# Editing a minibinder against a bacterial four-helix bundle

Our target is a bacterial four-helix bundle protein: MRDEVDKDEGGGVRDESEKDPSFPVSIPAEGKPRQDLRNRLKVYALRVLKLYDALPKRGAVHIITHQLARSGTSPLAHYREACRAKSNADFISKIEGGLQELDESDGWLELLVDGKYVPAKKLESLRAETNELISIFVTMVVNTKKRGKR

We start from this 92-residue minibinder: DEDEREYRLNRRYVNEAQALSDELRDELRALKENGAPDSALRRAARRYKRRLRAALKRTLGQVSPEALETIEKLYKRYDKRLDRLVEFFANQ

The binder meets the target with its first and third helices. The site runs from an acidic stretch, including target Asp103, Asp106, Glu110 and Asp114, past Glu132 and the nonpolar Val138 and Val142, to the basic Lys145 and Lys146. All structures and outcomes here come from computational predictions evaluated at the interface, and none is measured. We compare each variant with the running best.

## Arg77→Ala

We begin on helix 3, where binder Arg77 lies against target Gln100 and Asp103. The edit is computed to be unfavorable. The binder can no longer be placed reliably, perhaps because alanine offers neither the reach nor the positive charge that suits this acidic surface.

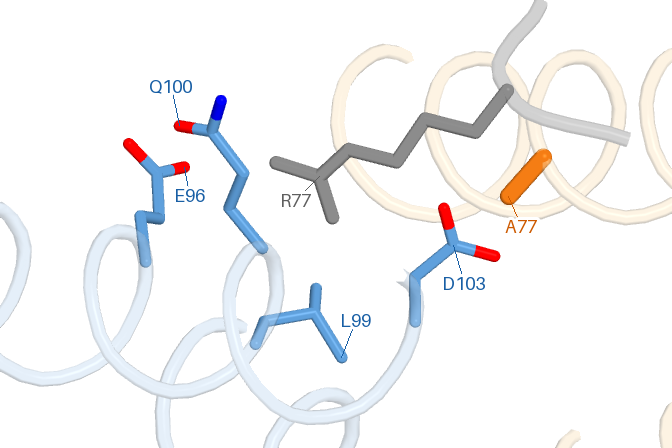
Arg77→Ala near target Gln100 and Asp103, with the old side chain gray, the new one orange and target residues blue. These views use one predicted model apiece and draw its polar contacts as dashes; the text goes by what most predictions agree on, which may be fewer bonds.

## Glu6→Ser + Arg11→Tyr + Phe88→Leu

Binder Glu6 touches target Val142 and pairs with Lys146, Arg11 pairs with target Glu132 and touches Ser135, and Phe88 rests on target Leu111 and Asp114. Together the edits are computed to be strongly unfavorable, and the pose becomes uncertain. Lost charge pairing may matter, but we cannot single out one edit.

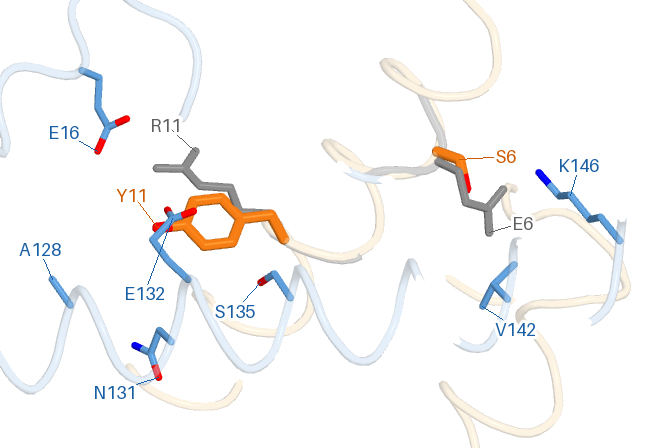
Arg11→Tyr and Glu6→Ser, overlaid on the earlier pose, near target Glu132, Ser135, Val142 and Lys146.

## Glu69→Arg

Binder Glu69 forms a salt bridge with target Lys145. Reversing its charge is computed to be very unfavorable. No dependable pose emerges, probably because an attraction becomes a repulsion.

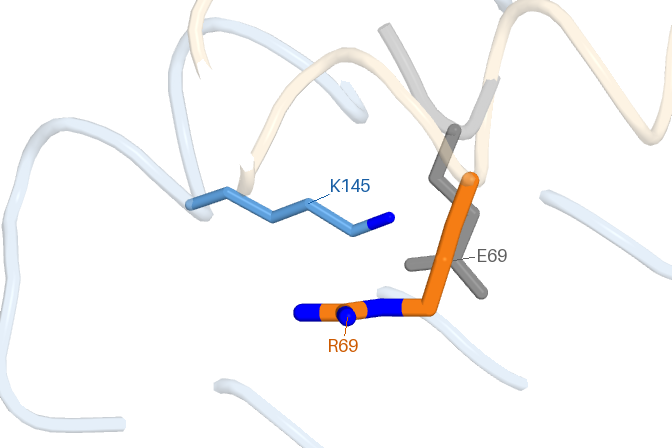
Glu69→Arg beside target Lys145.

## Leu68→Tyr

Next door, binder Leu68 makes no consistent contact with the target. This edit is computed to be favorable, and the variant becomes the running best. Tyrosine makes no consistent contact either, and binder Thr70 loses its hydrogen bond to target Lys145, so the contacts do not explain the gain.

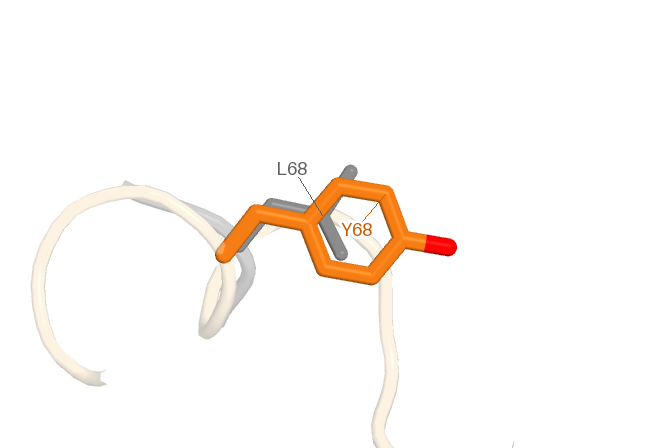
Leu68→Tyr, with no target residue close enough to show.

## Glu4→Tyr + Ile71→Ala + Leu85→Tyr

Binder Glu4 has no regular partner, Ile71 grazes target Val138, and Leu85 brushes target Glu110 and Asp114. The combination is computed to be highly unfavorable. Its placement is unresolved, and such light contacts say little about why; the binder's own packing may be disturbed.

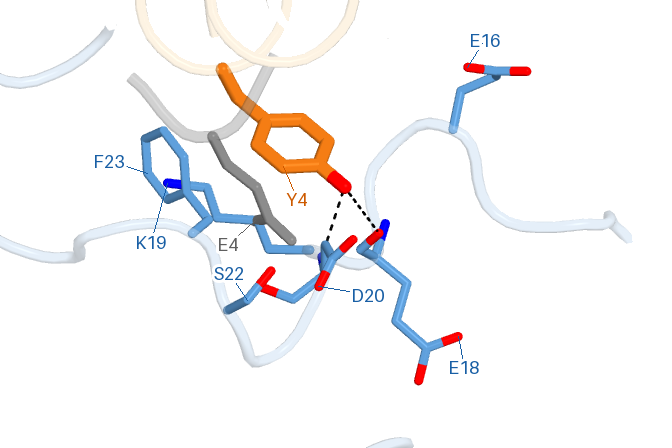
Glu4→Tyr near target Glu18, Lys19, Asp20 and Phe23.

## Arg11→Trp + Ala67→Phe + Leu74→Val

Binder Arg11 pairs with target Glu132, Ala67 sits against target Val142, and Leu74 touches target Leu99, Ile134 and Val138. This variant is computed to be strongly unfavorable, with no trustworthy pose. Lost charge at 11, crowding at 67 or a gap at 74 could each contribute.

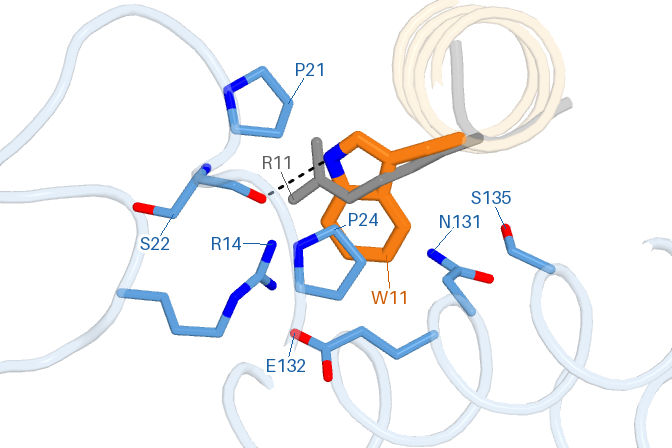
Arg11→Trp near target Asn131, Glu132 and Ser135.

## Glu6→Gln + Arg11→Lys + Arg81→Lys

Binder Glu6 and Arg11 pair with target Lys146 and Glu132 respectively, while Arg81 engages target Asp103, Asp106 and Glu110. The set is computed to be favorable, and all three edits join Tyr68 in the running best.

Gln6 gives up its salt bridge but stays on target Val142. Lys11 still pairs with target Glu132, and Lys81 with Asp106, though it lies near the like-charged target Arg127. Elsewhere, binder Asp3 gains a salt bridge to target Arg147, while Thr70 touches target Val142 and regains its bond to Lys145. These conservative swaps may let the helices settle better, but the credit belongs to the group.

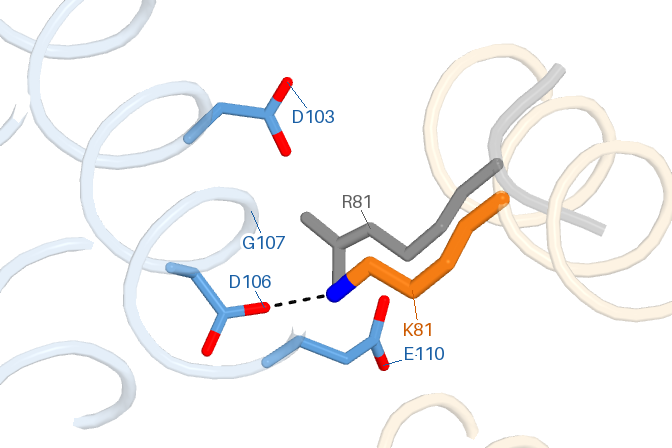
Arg81→Lys facing target Asp103, Asp106 and Glu110.

## Asn10→Tyr

Binder Asn10 nestles against target Val138 and hydrogen-bonds to Thr139. Tyrosine here is computed to be very unfavorable. The pose is left in doubt; a large ring probably cannot stand in for the compact amide and its bond.

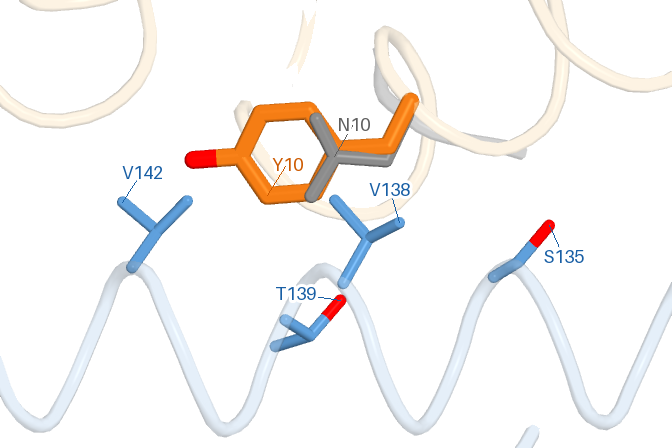
Asn10→Tyr among target Ser135, Val138, Thr139 and Val142.

## Val14→Met

One turn along, binder Val14 fits against target Asn131, Ile134 and Ser135. The change is computed to be markedly unfavorable, leaving no clear placement. Methionine is also nonpolar, so its extra length is the likelier problem.

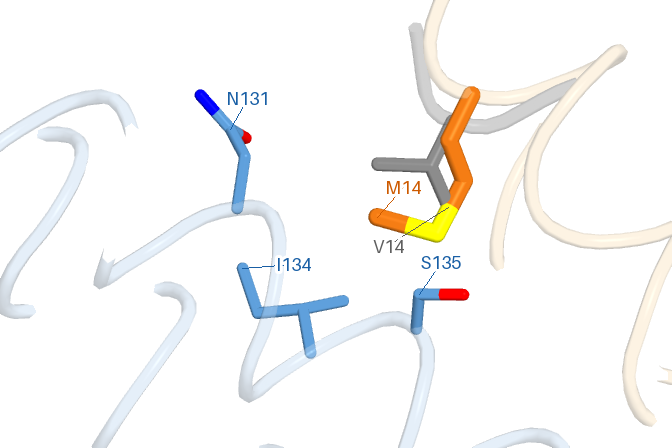
Val14→Met against target Asn131, Ile134 and Ser135.

## Lys11→Gln

Binder Lys11 holds the salt bridge to target Glu132. On its own, this edit is computed to be strongly unfavorable. Glutamine still hydrogen-bonds to that glutamate, which suggests that a neutral partner is not enough. Binder Asp3 also loses target Arg147.

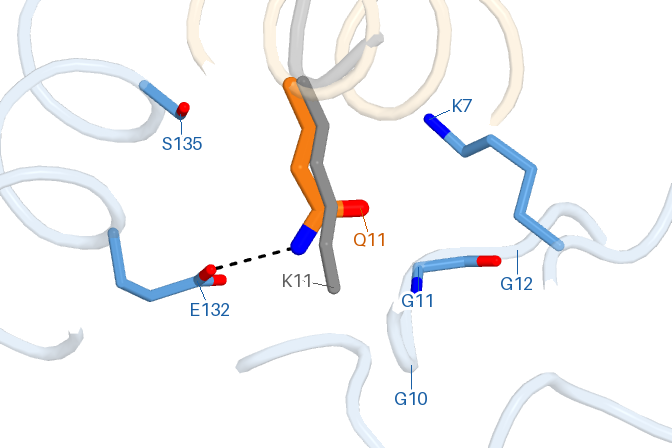
Lys11→Gln near target Glu132 and Ser135, with the old binder overlaid on the new pose.

## Glu4→Gln

In the running best, binder Glu4 leans on Pro28 in a target loop. The edit is computed to be roughly neutral and is not kept. Glutamine only skims target Pro24 and Val25, so charge seems to matter little at this edge.

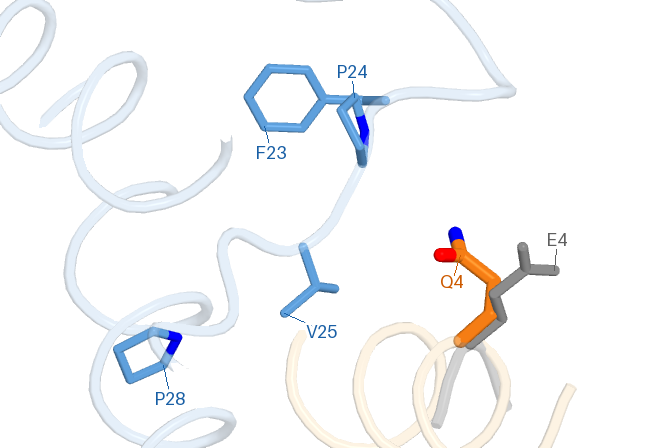
Glu4→Gln beside target Phe23, Pro24, Val25 and Pro28.

## Ser21→Asp

Binder Ser21 makes only glancing contact with target Glu110. Aspartate is computed to be highly unfavorable. It brings a negative charge close to that glutamate, and repulsion is the likely cost. The bridge from binder Asp3 to target Arg147 also disappears.

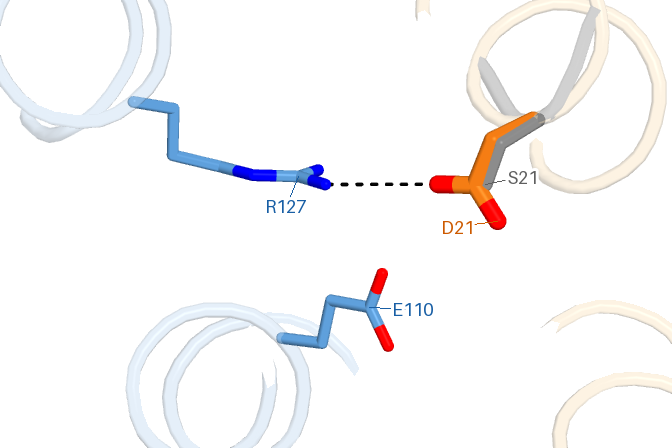
Ser21→Asp near target Glu110 and Arg127, with the old binder overlaid on the new pose.

## Asp3→Glu + Lys11→Arg + Tyr68→His

Binder Asp3 pairs with target Arg147, Lys11 pairs with target Glu132, and Tyr68 has no lasting target contact. The net effect is computed to be about neutral, so the running best stands. Glu3 trades its bridge for contact with target Asn143, Arg11 keeps the pairing with target Glu132, and His68 remains unengaged. Either basic residue seems workable at 11, although the edits could offset one another.

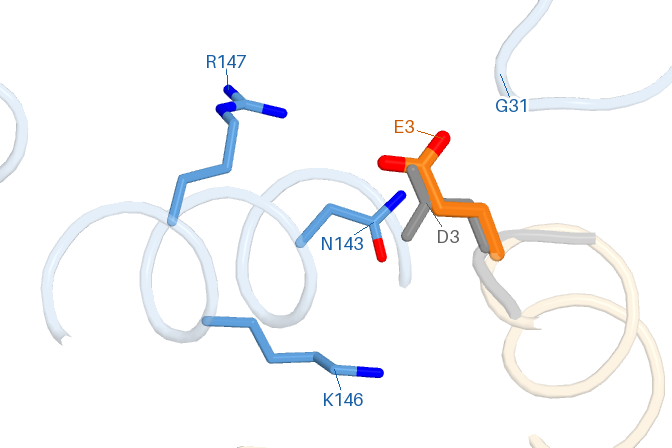
Asp3→Glu near target Asn143, Lys146 and Arg147.

## Val14→Arg

We return to binder Val14 and its seat on target Asn131, Ile134 and Ser135. Arginine is computed to be very unfavorable, and the pose is unreliable. As with methionine, a long side chain probably finds too little room.

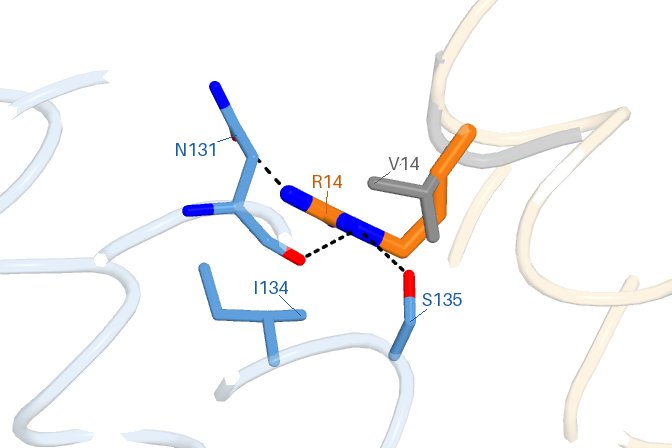
Val14→Arg against target Asn131, Ile134 and Ser135.

## Asp3→Glu + Asn10→Phe + Lys81→Arg

Binder Asp3 pairs with target Arg147, Asn10 bonds to target Thr139, and Lys81 pairs with target Asp106. This trio is computed to be strongly unfavorable.

Glu3 bonds to target Asn143, and Arg81 bridges target Asp103 and Asp106. Phe10 spreads over target Val138, Thr139 and Val142 without the hydrogen bond, while binder Gln6 and Thr70 lose target Val142, and Thr70 also loses Lys145. Given the tyrosine result, we may suspect the ring of displacing its neighbors, but this variant does not isolate it.

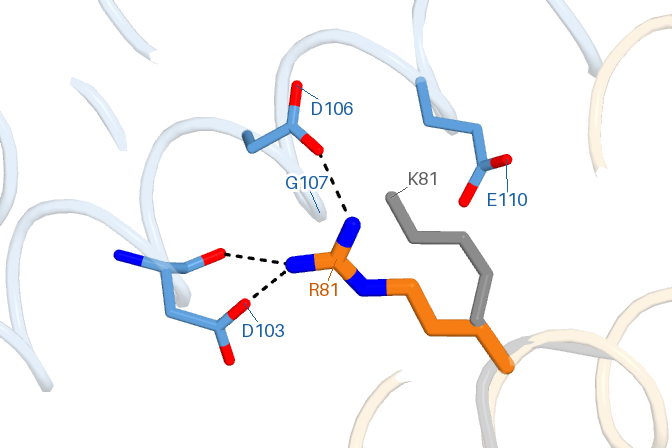
Lys81→Arg near target Asp103, Asp106 and Glu110, with the old binder overlaid on the new pose.

## Tyr7→His

Binder Tyr7 lies on target Thr139 and hydrogen-bonds to Glu132. Histidine is computed to be markedly unfavorable. It touches target Phe23, Ser135 and Ile136 and bonds to Thr139, but the link to Glu132 is gone, as is binder Asp3's bridge to target Arg147. The reach of tyrosine's hydroxyl may be worth more than these new contacts.

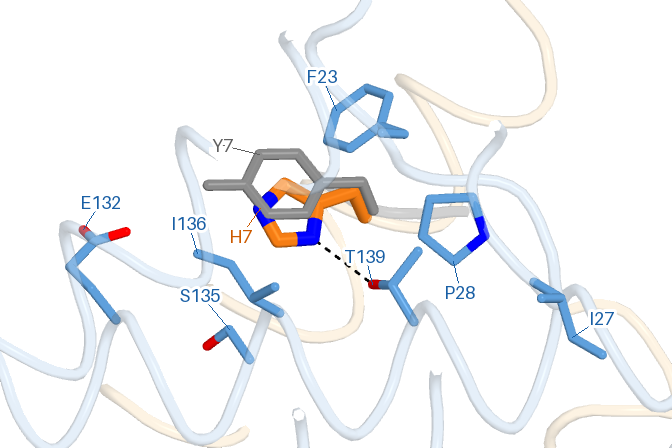
Tyr7→His among target Phe23, Glu132, Ser135, Ile136 and Thr139.

## Gln18→Ser

Binder Gln18 rests against target Asn131. Shortening it is computed to be favorable, and the edit is carried forward. Ser18 hydrogen-bonds to that asparagine, so a small hydroxyl group probably fits this close approach better than a long amide.

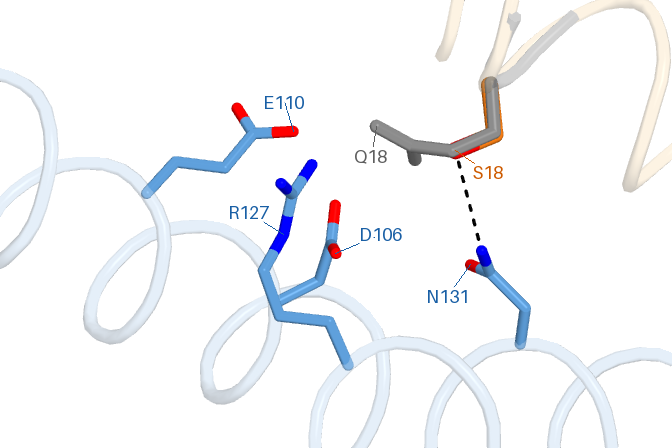
Gln18→Ser near target Arg127 and Asn131.

## What this target wants

The overall best carries Glu6→Gln + Arg11→Lys + Gln18→Ser + Leu68→Tyr + Arg81→Lys. It is computed to be far more favorable than the start, with a confidently predicted interface.

Its sequence is: DEDERQYRLNKRYVNEASALSDELRDELRALKENGAPDSALRRAARRYKRRLRAALKRTLGQVSPEAYETIEKLYKRYDKKLDRLVEFFANQ

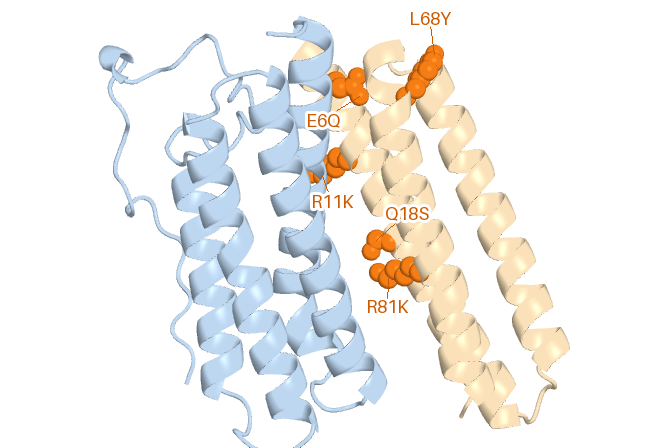
The final complex, with the target pale blue, the binder pale orange and side chains that differ from the start as orange spheres.

On binder helix 1, the predictions favor close-fitting side chains: Asn10 bonded to target Thr139, compact Val14 on target Asn131 and Ser135, and Ser18 bonded to target Asn131. Target Glu132 is best met by the hydroxyl of binder Tyr7 and a positive charge at 11.

On helix 3, they favor an acid at 69 for target Lys145, the long Arg77 against target Asp103, and a basic residue at 81 for target Asp106. Binder Ala67 and Thr70 cover target Val142, though neither is tested alone, and the benefit of Tyr68 remains unexplained.

The predictions argue against aromatic rings at binder position 10, long side chains at 14, histidine at 7, a neutral residue at 11 and alanine at 77. They also disfavor like charges brought together, as with binder Asp21 near target Glu110 or binder Arg69 opposite target Lys145.